Substitutions in a nanobody against a halobacterial zinc finger protein

The target is the small CPxCG-related zinc finger protein from Halobacteria.

Target sequence: MVERTYRCSNCLDNTVSRGFDVSHLSVTCGDCGEFARFVNDDVFEQYRAFEEAPPDHLEWDRLDRAEKFMISDQVVREGRSIEDFEITEA

Starting nanobody, numbered sequentially: EVQLVESGGGLVQPGGSLRLSCAASGFTFSSYGMSWVRQAPGKGLEWIGRINTEGTVLYNPSLQSLVTISRDNSKNTLYLQMNSLRAEDTATYYCARDTPKGNRFDYWGQGTTVTVSS

Every structure and effect on binding described here comes from computation rather than experiment.

The nanobody's Leu58, in CDR2, rests against target Glu67, Met70 and Ile71. Would one anticipate weaker binding from Leu58Lys than from the parent, meaning the best design so far?

Prediction: Yes, weaker binding is anticipated. No reliable pose emerges, but a charge probably suits this largely nonpolar helical patch poorly.

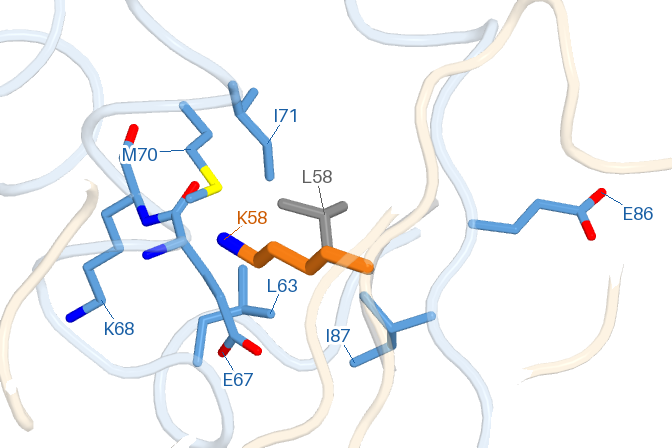
Leu58Lys overlaid on the parent's pose near target Glu67, Met70 and Ile71, with the old side chain gray, the new orange and target residues blue. In every panel, a dashed line is a polar contact in that particular model; the discussion ignores those that don't recur across predictions.

Val57 in CDR2 forms a backbone hydrogen bond with target Thr88. Is the binder improved by Val57Ile?

Prediction: It appears not; modelled binding is about the same. Isoleucine adds contact with target Ala90 and keeps the backbone bond, which may matter more.

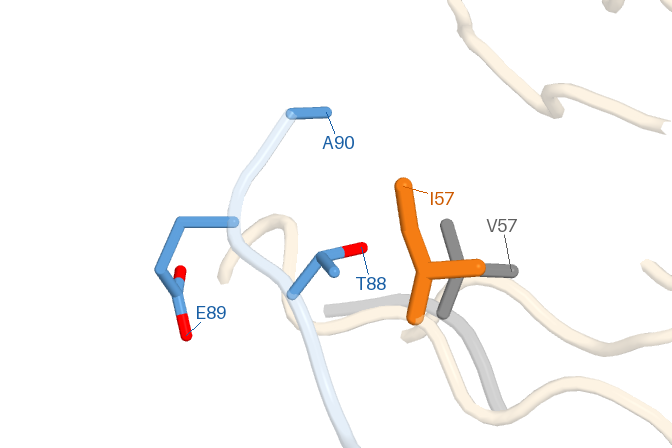
Val57Ile beside target Thr88, Glu89 and Ala90.

Asn52 in CDR2 hydrogen-bonds to target Glu67 and the Arg62 backbone. For someone deciding whether to order it, does Asn52Ser+Val57Ile bind better or worse than the parent?

Prediction: Worse; computed binding drops. The pose is uncertain, but Val57Ile alone is neutral, so suspicion falls on the serine.

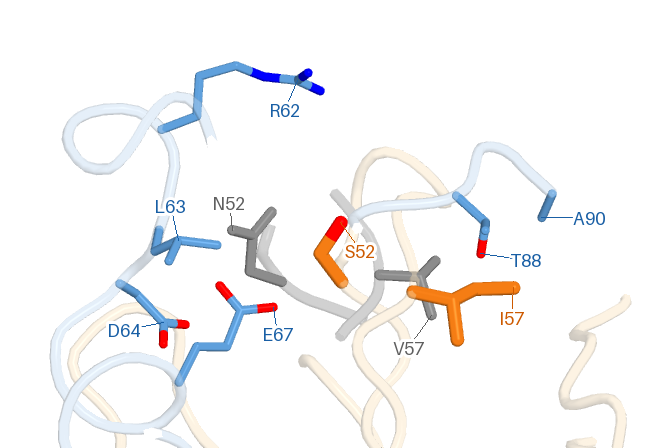
Asn52Ser+Val57Ile with target Arg62, Glu67, Thr88 and Ala90.

Phe105 in CDR3 only grazes target Arg37 and Met70. Compare Asn52His+Phe105His with the parent: which binds more tightly?

Prediction: The parent is expected to. The variant cannot be placed reliably, and neither histidine can be blamed individually.

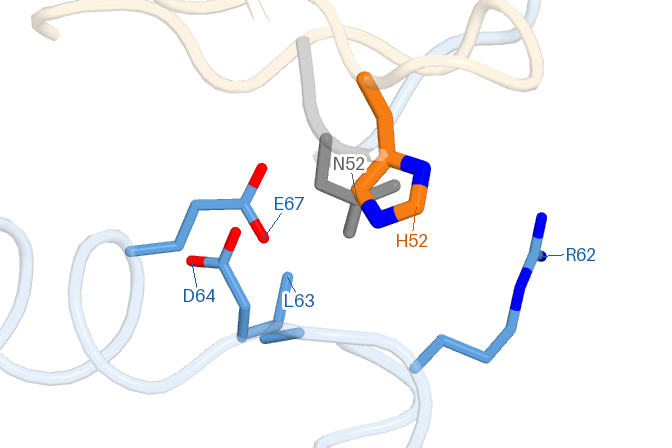
Asn52His near target Arg62, Asp64 and Glu67.

Would Asn52Ser alone, replacing the partner of target Arg62 and Glu67, outcompete the parent?

Prediction: No, it is predicted to lose. There is no dependable pose, though serine may be too short to make asparagine's hydrogen bonds.

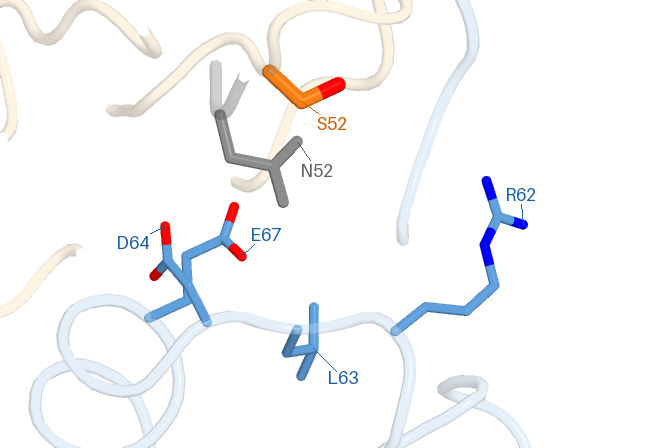
Asn52Ser near target Arg62, Asp64 and Glu67.

Lys101 in CDR3 lightly brushes target Asn10, Arg65 and Ala66. Would one anticipate weaker binding from Lys101Ala?

Prediction: Yes, weaker binding is anticipated. The variant's pose is unresolved, and lysine's faint contacts do not explain the loss.

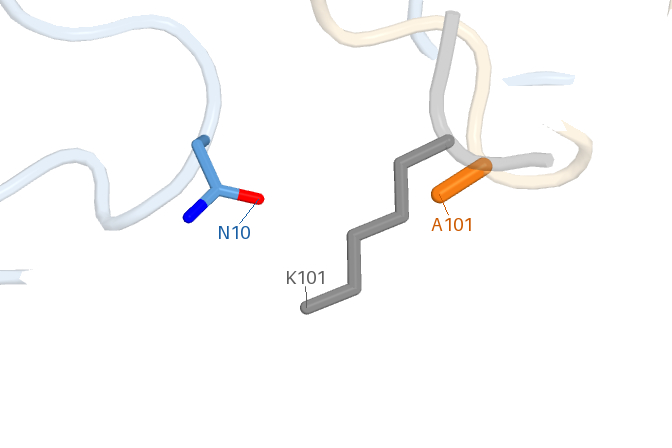
Lys101Ala near target Asn10.

Arg104 in CDR3 meets a target strand, forming a salt bridge with Glu34, hydrogen-bonding to the Phe35 backbone and lying against Phe35 and Ala36. Is the binder improved by Val57Leu+Arg104Ala, which also changes the partner of target Thr88?

Prediction: It appears so; modelled binding improves, and this variant becomes the parent. Leu57 keeps the backbone bond and reaches target Ala90, while Ala104 still touches target Phe35 and Ala36. Lys101 takes over the salt bridge to target Glu34, and binder Gln64 meets target Glu86, although Asn52 and Asn60 each lose a hydrogen bond. The loops may settle more favorably, but neither substitution can be credited alone.

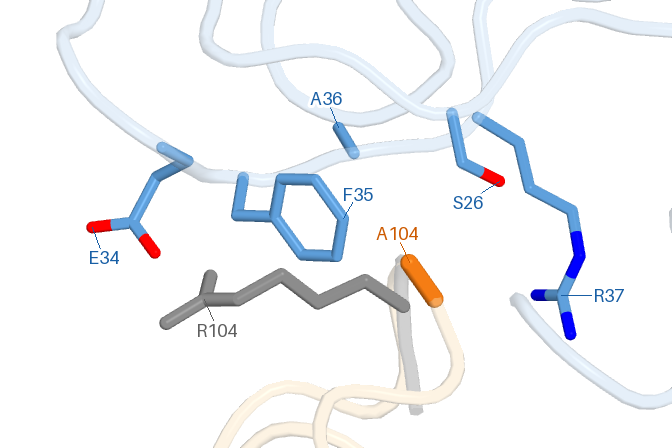
Arg104Ala beside target Glu34, Phe35 and Ala36.

Leu58 now contacts target Glu67 and Ile71, while Asp106 in CDR3 skims target Phe35. Does Leu58Val+Asp106Ile bind better or worse than the parent?

Prediction: Worse; computed binding drops. Val58 retains only target Ile71, Ile106 stays peripheral, and the bonds from Thr56 to target Glu89 and Lys101 to target Glu34 disappear. Valine may underfill the site, though its effect is not isolated.

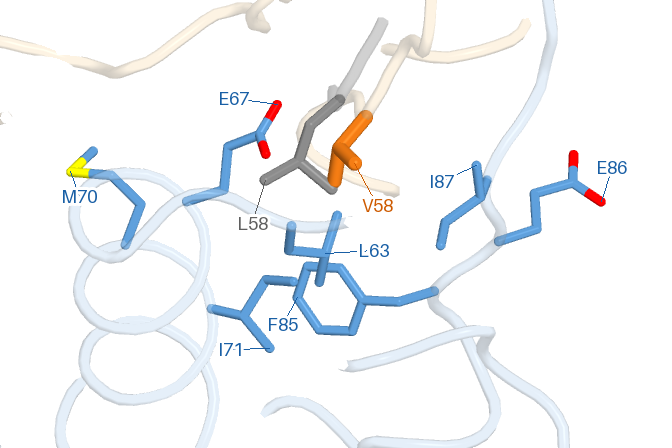
Leu58Val among target Glu67, Met70, Ile71 and Ile87.

Thr56 in CDR2 hydrogen-bonds to target Glu89. Compare Thr56Ser with the parent: which binds more tightly?

Prediction: Thr56Ser is expected to, and it is carried forward. Serine makes only glancing contact with target Glu67, Ile87 and Thr88, while the Gly102 backbone gains a hydrogen bond to target Arg37. Removing a methyl group may ease the overall fit; the local contacts do not explain the gain.

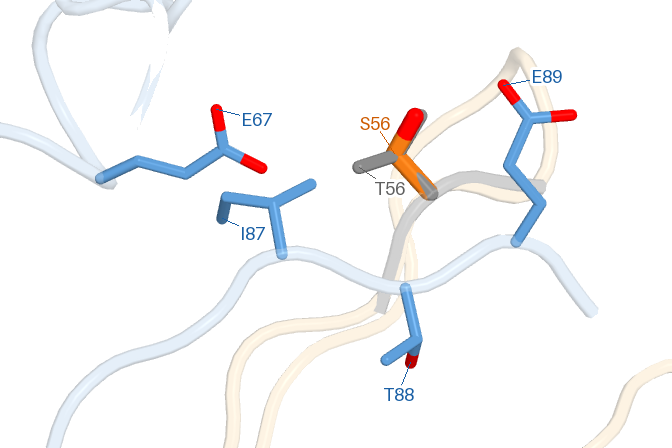
Thr56Ser near target Glu67, Ile87, Thr88 and Glu89.

Phe29 in CDR1 has no lasting contact with the target. Would Phe29Ile outcompete the parent?

Prediction: Yes, it is predicted to win, and it joins the parent. Ile29 also stays off the target. Asn52 gains a hydrogen bond to target Glu67, while Phe105 and Asp106 lose contact with target Met70 and Phe35, respectively. The benefit is presumably indirect, perhaps through loop positioning.

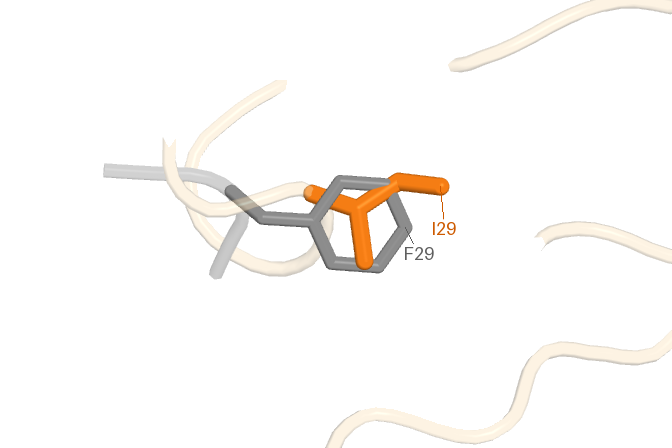
Phe29Ile, with no target residue near enough to draw.

Leu58 now nestles against target Glu67, Ile71 and Ile87, and Lys101 touches target Glu34. Would one anticipate weaker binding from Leu58Ile+Lys101Tyr?

Prediction: Yes, far weaker binding is anticipated. Ile58 keeps leucine's partners and adds target Leu63, while Tyr101 meets target Asn10 instead of Glu34. Losing a positive charge near that glutamate may hurt, as may isoleucine's different branching, but the two cannot be separated.

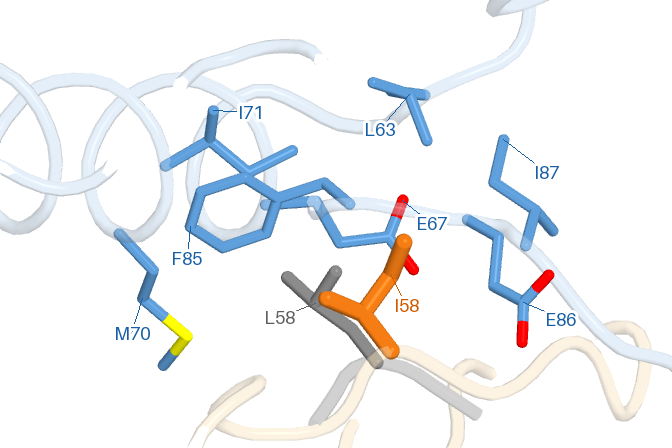
Leu58Ile among target Leu63, Glu67, Ile71 and Ile87.

Arg50 in CDR2 forms salt bridges with target Asp64 and Glu67 and leans on Met70. Is the binder improved by Arg50Ile?

Prediction: It appears not; modelled binding worsens greatly. Isoleucine touches target Glu67, but both salt bridges vanish, as does Asn52's hydrogen bond. New hydrogen bonds elsewhere apparently cannot make up for leaving the acidic pair without a countercharge.

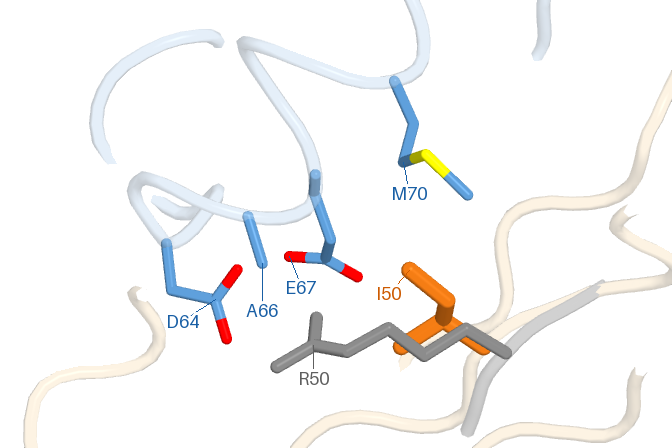
Arg50Ile facing target Asp64, Glu67 and Met70.

Leu58Met puts a longer, flexible side chain where leucine meets target Glu67, Ile71 and Ile87. If ordered, should it bind better or worse than the parent?

Prediction: Worse; computed binding drops. Met58 keeps those contacts, and both it and Phe105 reach target Met70. The contacts do not explain the decline, although holding a flexible methionine in place may carry a cost.

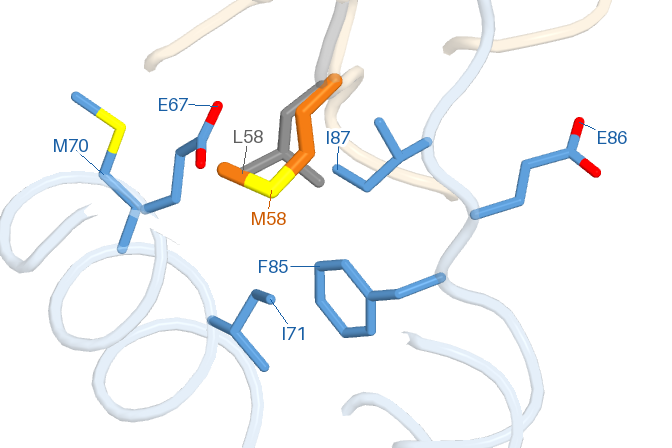
Leu58Met among target Glu67, Met70, Ile71 and Ile87.

Asn103 in CDR3 hydrogen-bonds to target Asn10 and Glu34, touches Ala36 and pairs its backbone with Arg37. Compare Asn103His with the parent: which binds more tightly?

Prediction: Neither; they look equivalent in the model, so the parent stays. Histidine keeps the bonds to target Asn10 and Arg37, trading Glu34 for contact with Arg65 and a bond to the Ser9 backbone. The preserved backbone pairing may explain this tolerance.

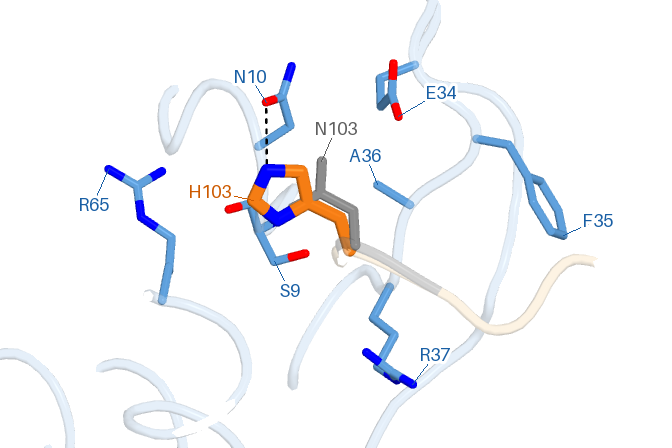
Asn103His near target Ser9, Asn10, Glu34, Arg37 and Arg65.

Gly102 in CDR3 hydrogen-bonds through its backbone to target Arg37. Would Gly102Leu outcompete the parent?

Prediction: No, it is predicted to lose by a wide margin. Leucine gives up that bond and lies against target Glu34, which Lys101 no longer touches, while Asn103 loses target Asn10. A bulky side chain probably distorts a loop shape that glycine permits.

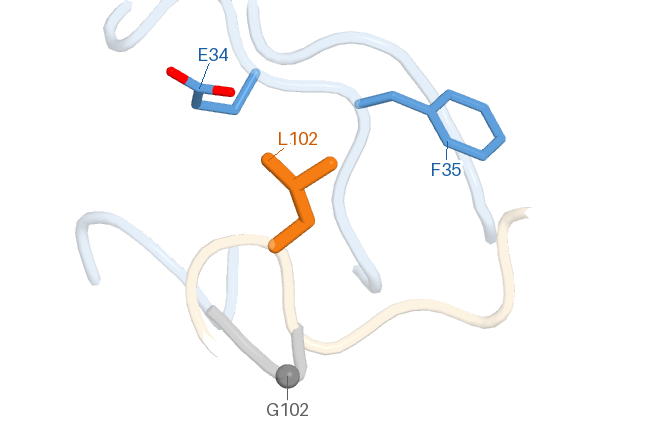
Gly102Leu near target Glu34 and Phe35, with the parent overlaid on the new pose.

Arg50Tyr places a polar aromatic residue where arginine bridges target Asp64 and Glu67. Would one anticipate weaker binding?

Prediction: Yes, weaker binding is anticipated. Tyrosine hydrogen-bonds to target Asp64 and contacts Glu67 and Met70. Binder Asp98 gains a salt bridge to target Arg37, but Asn52 loses its bond to target Glu67. Tyrosine's hydroxyl may partly replace the charge, which would fit a smaller loss than with isoleucine.

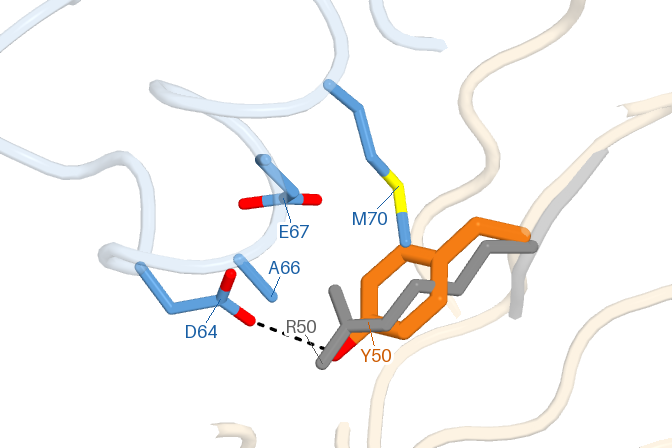
Arg50Tyr facing target Asp64, Glu67 and Met70.

The best design overall carries Phe29Ile+Thr56Ser+Val57Leu+Arg104Ala. It is predicted to bind far better than the start, with a confidently modelled interface in which Ser56 does hydrogen-bond to target Glu89.

Final sequence: EVQLVESGGGLVQPGGSLRLSCAASGFTISSYGMSWVRQAPGKGLEWIGRINTEGSLLYNPSLQSLVTISRDNSKNTLYLQMNSLRAEDTATYYCARDTPKGNAFDYWGQGTTVTVSS

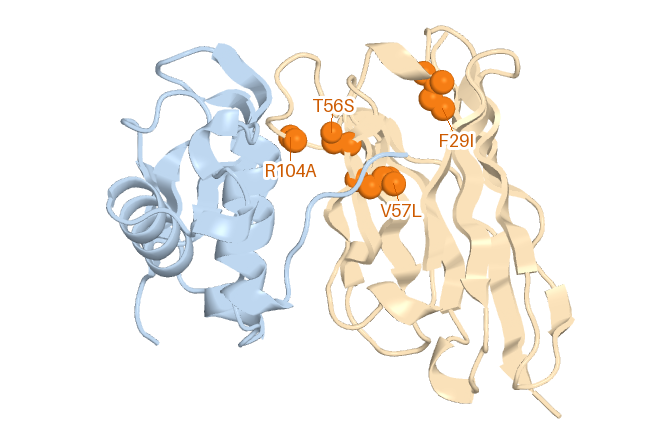
The final complex, with the target pale blue, the binder pale orange and side chains that differ from the start as orange spheres.

Against the target's helical face, the predictions favor a positive Arg50 for target Asp64 and Glu67, an amide at Asn52 for Glu67, and leucine's particular shape at position 58 for target Ile71 and Ile87. Framework Trp47 adds aromatic contact with target Met70. The backbones of binder residues 55 and 57 pair with target Ala90 and Thr88, with a small serine preferred between them.

Along the target strand from Glu34 to Arg37, the predictions favor Lys101, glycine at 102 and a hydrogen-bonding asparagine or histidine at 103. Leu57 and Ala104 are favored as a pair, and Ile29 appears to help from outside the interface. They argue against removing the charge at binder positions 50 or 101, shortening Asn52, adding bulk at 102, or replacing Leu58, even with a residue that touches more of the target.